Engineer: The target is rice monothiol glutaredoxin-S8: MDRVTRLASQKAVVVFSKSSCGMSHAVTRLLRELGVDARVVELDEEPAGADMENALAGMLLAGTAANGGGRGRGVVVPTVFIGGRLVGSTDRVMSLHVAGGLVPLLRDAGALWV

The starting nanobody, numbered sequentially like the target, is: EVQLVESGGGLVKPGGSLRLSCAASGFNISERTKFWFRQAPGKEREFVSAILRSGTAIYADSVKGRFTISRDNAKNSLYLQMNSLRAEDTAVYYCVTVRYIGHRYKRYWGQGTLVTVSS

Folding the sequences together gives this model.
Amino acid sequence: MDRVTRLASQKAVVVFSKSSCGMSHAVTRLLRELGVDARVVELDEEPAGADMENALAGMLLAGTAANGGGRGRGVVVPTVFIGGRLVGSTDRVMSLHVAGGLVPLLRDAGALWV
Amino acid sequence: EVQLVESGGGLVKPGGSLRLSCAASGFNISERTKFWFRQAPGKEREFVSAILRSGTAIYADSVKGRFTISRDNAKNSLYLQMNSLRAEDTAVYYCVTVRYIGHRYKRYWGQGTLVTVSS
Repeated sequence: MDRVTRLASQKAVVVFSKSSCGMSHAVTRLLRELGVDARVVELDEEPAGADMENALAGMLLAGTAANGGGRGRGVVVPTVFIGGRLVGSTDRVMSLHVAGGLVPLLRDAGALWV
Repeated sequence: EVQLVESGGGLVKPGGSLRLSCAASGFNISERTKFWFRQAPGKEREFVSAILRSGTAIYADSVKGRFTISRDNAKNSLYLQMNSLRAEDTAVYYCVTVRYIGHRYKRYWGQGTLVTVSS
């Protein structure tokens, strides 16, 4: 938990991923087109990657607790943080972008000057 | 000014295929990110696919490997080839674009085209 939180706060945009996750980097490509370079943390390349994966799973589960979610997928990548705040996976980022919330969030985090 | 018109929806059996089209006017499709979203009865709209300005295709996990997004710049049109259709794919499919006007994000949705997957 402390390592995930520490890494997530070190850059304006941080994406936790795995090198084996094919199109999981889709949000990174969108961000680059918006002029934002995200820090990508590859869990399968981190010494404490298993611990970090468990921490991410707990953070994601806590985020869905209000909906009574019993659907544990065990898949925690990609997980995107903006300004140290958990945003979610690719689907959530794309939905946020179409809703008009992504650019303001990036700006508030200091990742984008527009 | 910006208009998006979807077509190609219909009734299809499970395992079947459909190709959705989205005709764009008022802008050049190659200059903006284009999205497909869908809305099943009683559910919220959900992301299906996107094609970035670069041409990079993005897919929701639920459709990856079965759906293919593409564009034809000469026809100013966006397409969604849907293969191996399932009952869960039943929804109204929307073509969506966004634009940046100063600090404002403006969304433009087409009217939608209904896809029903049923025996």

Analyst: All structures and binding changes here are computed predictions, not measurements.

Engineer: What does F35H+L52I do?

Analyst: Binder Phe35 rests on target Val98, and binder Leu52 against target Arg29, Leu30 and Glu33. Predicted affinity decreases sharply. The mutant has no reliable modelled pose, so I can only infer that a more polar ring, a differently branched side chain, or both disturb the packing.

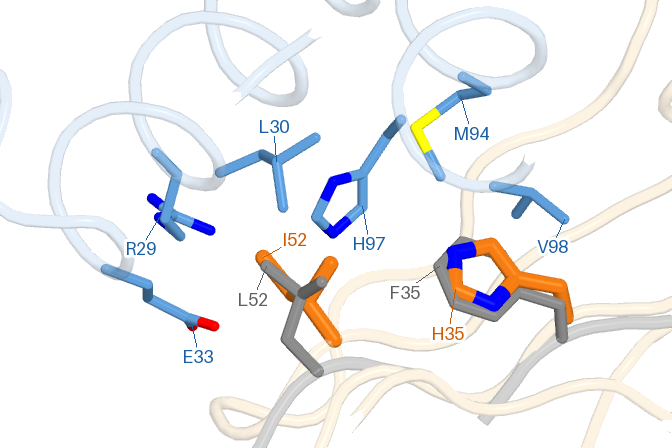
F35H+L52I near target Arg29, Leu30, Glu33 and Val98, with old side chains gray, new ones orange and target residues blue. In every panel, a dashed line is a polar contact in that particular model; a bond that most other predictions lack is treated as absent in the text.

Engineer: And S54R+T56W?

Analyst: Binder Ser54 hydrogen-bonds to target Glu33, and binder Thr56 leans on target Arg29. Predicted affinity is about the same, so the parent sequence stays. Arg54 only grazes Glu33, while Trp56 keeps the Arg29 contact, suggesting room for larger residues.

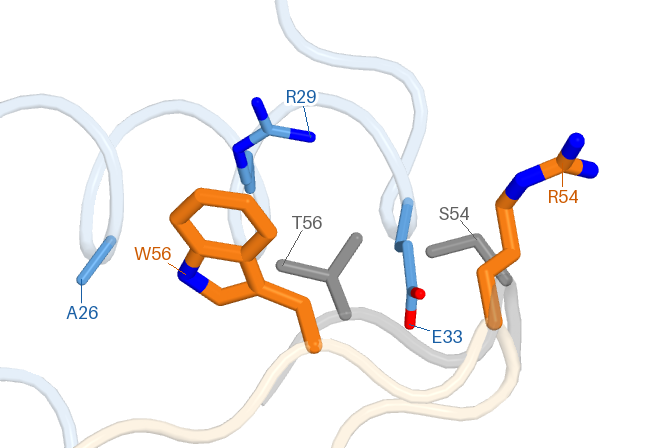
S54R+T56W beside target Ala26, Arg29 and Glu33.

Engineer: What about L52D+Y100F?

Analyst: Binder Leu52 covers target Arg29, Leu30 and Glu33, and binder Tyr100 touches target Val103. There is a large decrease in predicted affinity, with no dependable pose. Placing a carboxylate against a leucine and a glutamate is a plausible cause, though Y100F may contribute.

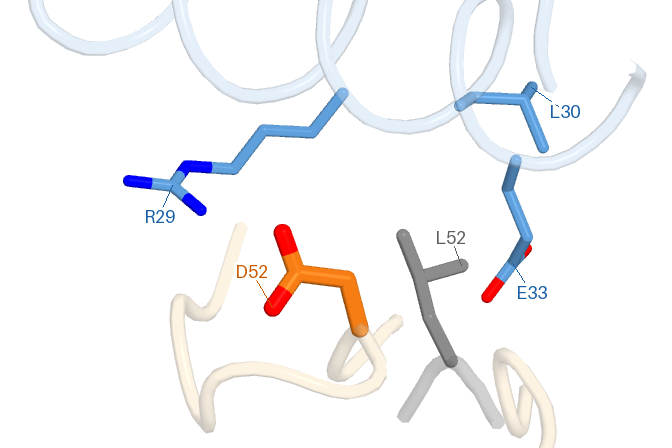
L52D beside target Arg29, Leu30 and Glu33.

Engineer: How does H103R+K106L fare?

Analyst: In CDR3, His103 brushes target Arg107 and Val114, while Lys106 has no lasting contact. Predicted affinity increases, and this becomes the parent sequence. Binder Tyr100 and Tyr105 gain hydrogen bonds to the backbone of target Gly100. The mutations' own contacts don't explain the gain: Leu106 stays unengaged, and Arg103 sits near the likewise positive target Arg107. The loop may simply settle better.

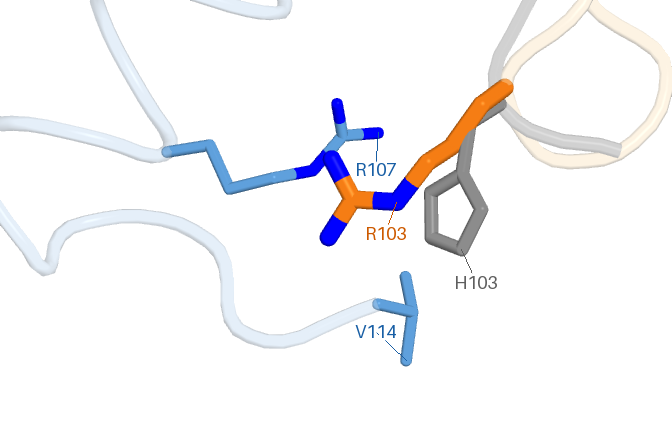
H103R beside target Arg107 and Val114.

Engineer: What happens with Y100F+G102E?

Analyst: Binder Tyr100 bonds to target Gly100 and touches Val103, and binder Gly102 skims target Arg107. Predicted affinity decreases. Phe100 still meets Val103 but lacks the bonding hydroxyl, and Glu102 finds no steady partner. Losing that bond without compensation, or losing glycine's flexibility, could be responsible.

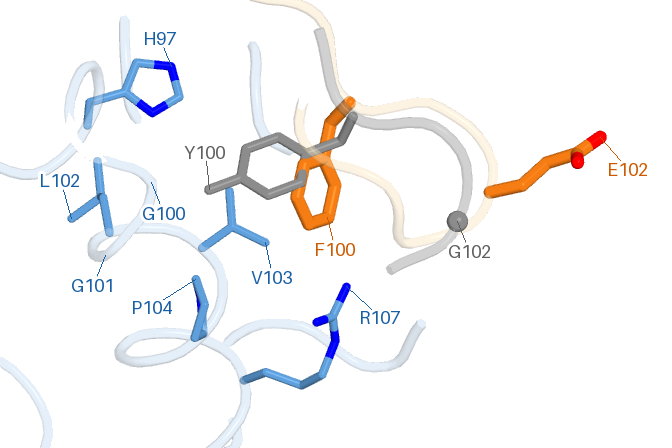
Y100F+G102E near target Gly100, Val103 and Arg107.

Engineer: And R53N+S54A, in CDR2?

Analyst: Binder Arg53 and Ser54 both hydrogen-bond to target Glu33, and Arg53 adds a salt bridge. Predicted affinity holds level, and the parent sequence is retained. Asn53 and Ala54 still bond to Glu33 through their backbones, so the original side chains seem dispensable.

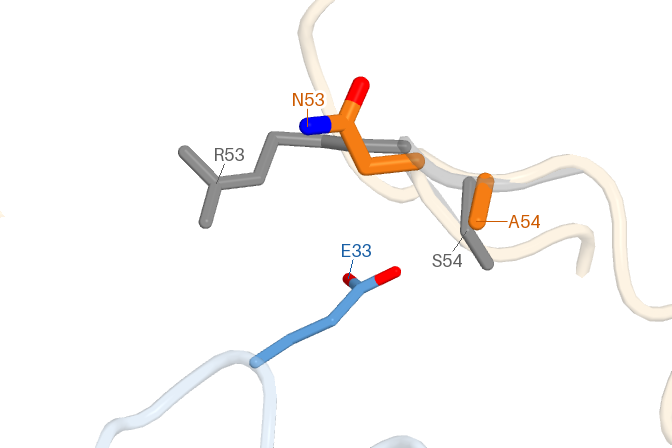
R53N+S54A beside target Glu33.

Engineer: What does I58D+Y100F give?

Analyst: Binder Ile58 lies against target Ala26 and Met94, and binder Tyr100 engages target Gly100 and Val103. Predicted affinity decreases steeply, and no trustworthy pose emerges. Burying a charge in that nonpolar patch is probably costly, although its effect cannot be separated from Y100F.

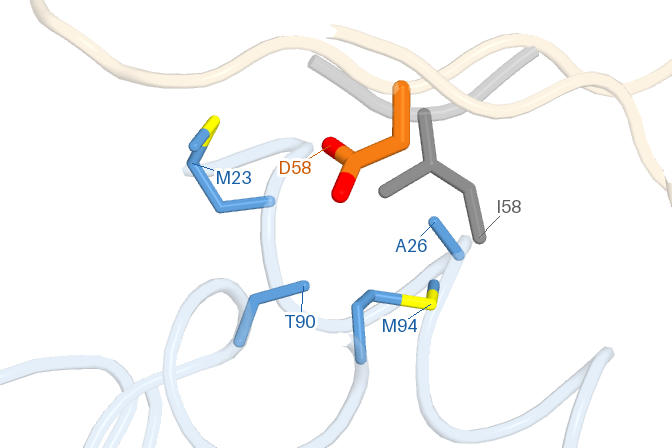
I58D among target Met23, Ala26, Thr90 and Met94.

Engineer: How about F35I+Y100W?

Analyst: Binder Phe35 contacts target His97 and Val98, while binder Tyr100 meets target Gly100 and Val103. Little changes in predicted affinity, so neither mutation is kept. Ile35 fits against target Met94 and Val98. Trp100 loses the hydrogen bond but spreads over target Gly100, Val103 and Pro104, which may compensate.

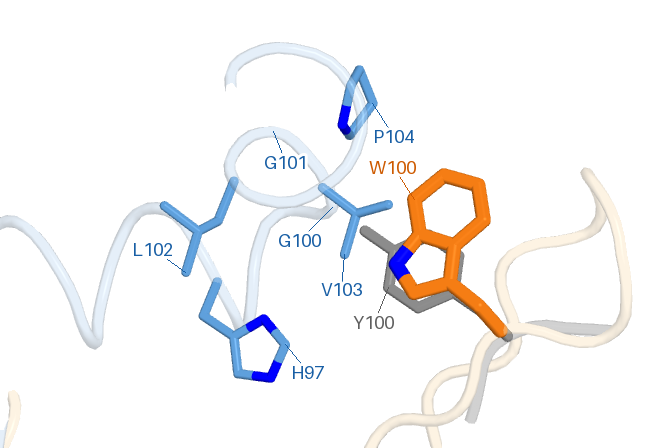
Y100W near target Gly100, Val103 and Pro104.

Engineer: And Y100P+R107Y?

Analyst: Binder Tyr100 has those same contacts, and binder Arg107 lies on target Val98. This mutant's predicted affinity decreases greatly. With no credible pose, the cause is uncertain, but proline restricts the backbone and could distort CDR3.

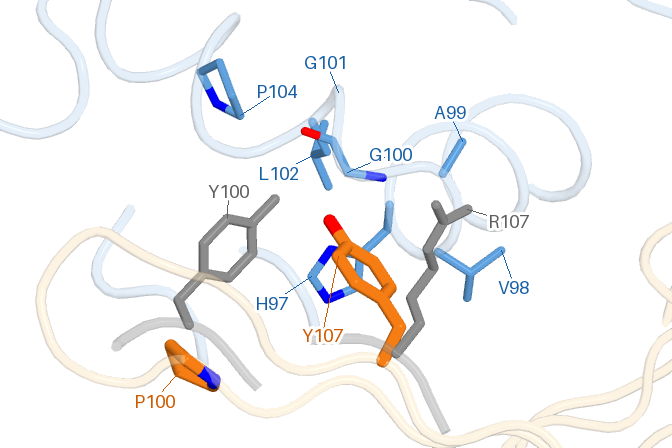
Y100P+R107Y near target His97, Val98, Ala99 and Gly100.

Engineer: What comes of S54M+Y100N?

Analyst: Binder Ser54 bonds to target Glu33, and binder Tyr100 to target Gly100 while touching Val103. Predicted affinity decreases. Met54 keeps only the backbone bond, Asn100 only the Val103 contact, and binder Tyr105 slips off target Val98 and Ala99. A smaller residue at 100 may support the loop less well.

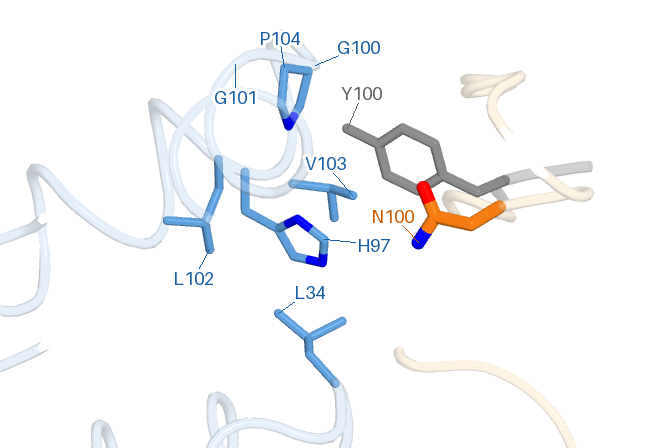
Y100N near target His97, Gly100 and Val103.

Engineer: What about R53K+Y59L?

Analyst: Binder Arg53 forms hydrogen bonds and a salt bridge with target Glu33, and binder Tyr59 scarcely reaches target Met23. Predicted affinity is essentially unchanged, and the parent sequence stands. Lys53 lies against Glu33 and retains the backbone bond, while Leu59 remains peripheral. Again the salt bridge appears optional.

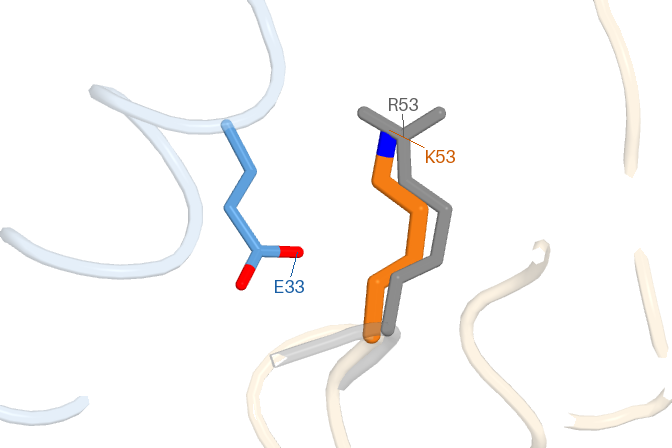
R53K beside target Glu33.

Engineer: How does S54D+A57E do?

Analyst: Binder Ser54 bonds to target Glu33, and binder Ala57 has no stable contact. The pair increases predicted affinity and joins the parent sequence. Asp54 leaves Glu33 and lightly touches target Arg29, Glu57 grazes target Ala26, and binder Thr33 picks up a bond to Glu33. Added negative charge may suit the region around Arg29, though the direct contacts are faint.

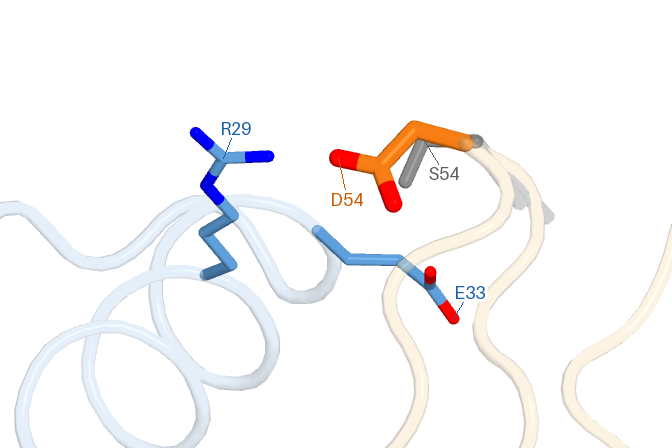
S54D beside target Arg29 and Glu33.

Engineer: And Y100N+G102Q?

Analyst: Binder Tyr100 sits on target Val103, and the backbone of binder Gly102 now bonds to target Arg107. Here predicted affinity decreases. Asn100 makes only glancing contacts, Gln102 loses the bond, and binder Tyr105 shifts from target Val98 to His97. The loop may need the large ring, the glycine, or both.

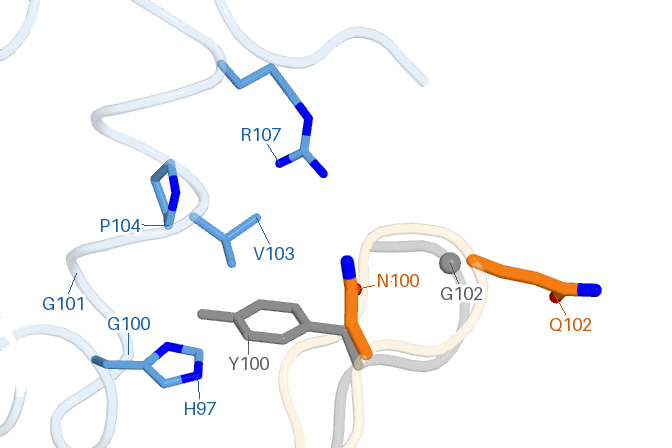
Y100N+G102Q near target His97, Val103 and Arg107.

Engineer: What does V98E+R107F do?

Analyst: Binder Val98 touches target His97 and Val98, and binder Arg107 rests on target Ala99. Predicted affinity increases, making this the parent sequence. Glu98 hydrogen-bonds to His97, Phe107 covers target His97 and Val98, and binder Tyr105 gains packing against target Leu34 and His97. Together these apparently outweigh placing Glu98 near the negative target Glu33.

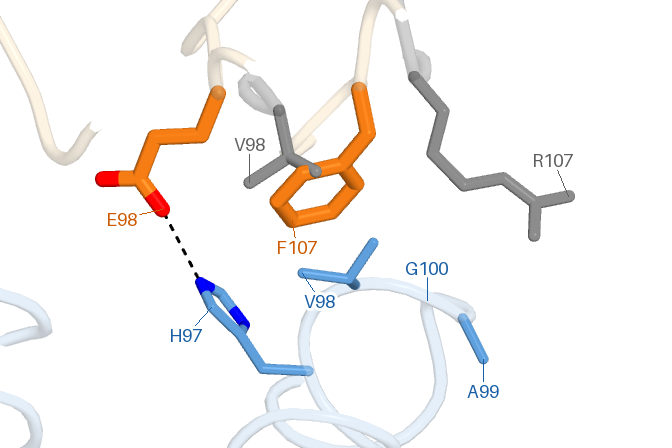
V98E+R107F beside target His97, Val98 and Ala99.

Engineer: What about Y100V+F107R?

Analyst: Binder Tyr100 now just brushes target Val114, while binder Phe107 lies over target His97 and Val98. The result is a decrease in predicted affinity. Val100 has no persistent contact, and the restored Arg107 bonds to the backbones of His97 and Val98 but packs only against the latter. Aromatic packing may serve better here, though losing Tyr100 could also matter.

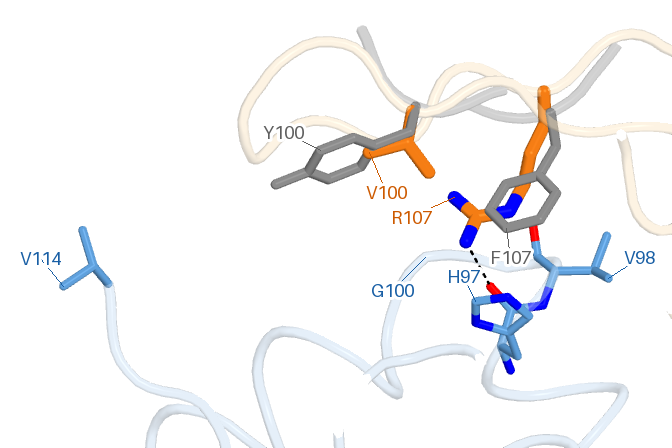
Y100V+F107R near target His97, Val98 and Val114.

Engineer: And R32Y+E98V?

Analyst: Binder Arg32 has no regular partner, and binder Glu98 bonds to target His97 near Glu33. Predicted affinity decreases. Tyr32 is equally unengaged, binder Val98 hardly reaches His97, and binder Asp54 loses a salt bridge to target Arg29. That fits a useful role for Glu98 without isolating it.

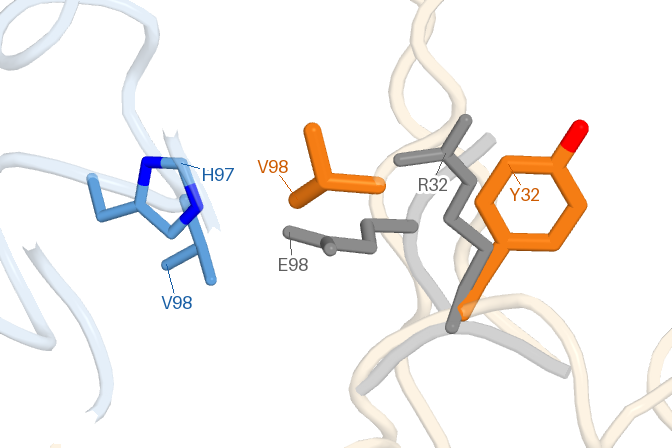
R32Y+E98V with target His97 and Val98.

Engineer: Which design comes out best overall?

Analyst: The one carrying H103R+K106L, S54D+A57E and V98E+R107F. Its predicted affinity is far above the starting design's, with moderate confidence in the modelled interface. Its sequence is: EVQLVESGGGLVKPGGSLRLSCAASGFNISERTKFWFRQAPGKEREFVSAILRDGTEIYADSVKGRFTISRDNAKNSLYLQMNSLRAEDTAVYYCVTERYIGRRYLFYWGQGTLVTVSS

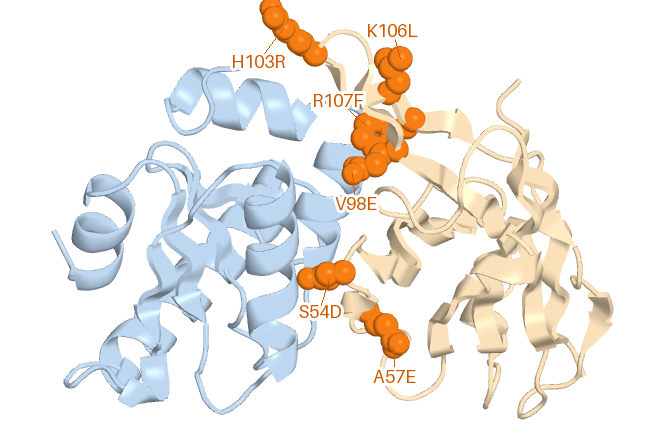
The final complex, with the target pale blue, the binder pale orange and side chains that differ from the start as orange spheres.

Engineer: What does this target want from a binder?

Analyst: The predictions favor nonpolar cover for the target helix bearing Met94, His97 and Val98, supplied by binder Phe35, Phe37, Phe47, Ile58, Tyr105, Phe107 and Trp109, with Glu98 as a hydrogen-bond partner for His97. Along target Arg29, Leu30 and Glu33, they favor binder Leu52 for packing, Asp54 and Thr56 facing Arg29, and bonds to Glu33 from binder Thr33 and the backbone at 53. Binder positions 53, 54 and 56 accept varied side chains.

They also favor keeping glycine at binder 102 and tyrosine, or possibly tryptophan, at 100. They argue against aspartate at 52 or 58, proline or small residues at 100, and His35 combined with Ile52. Because every mutant carries two mutations, these preferences for single positions remain inferences.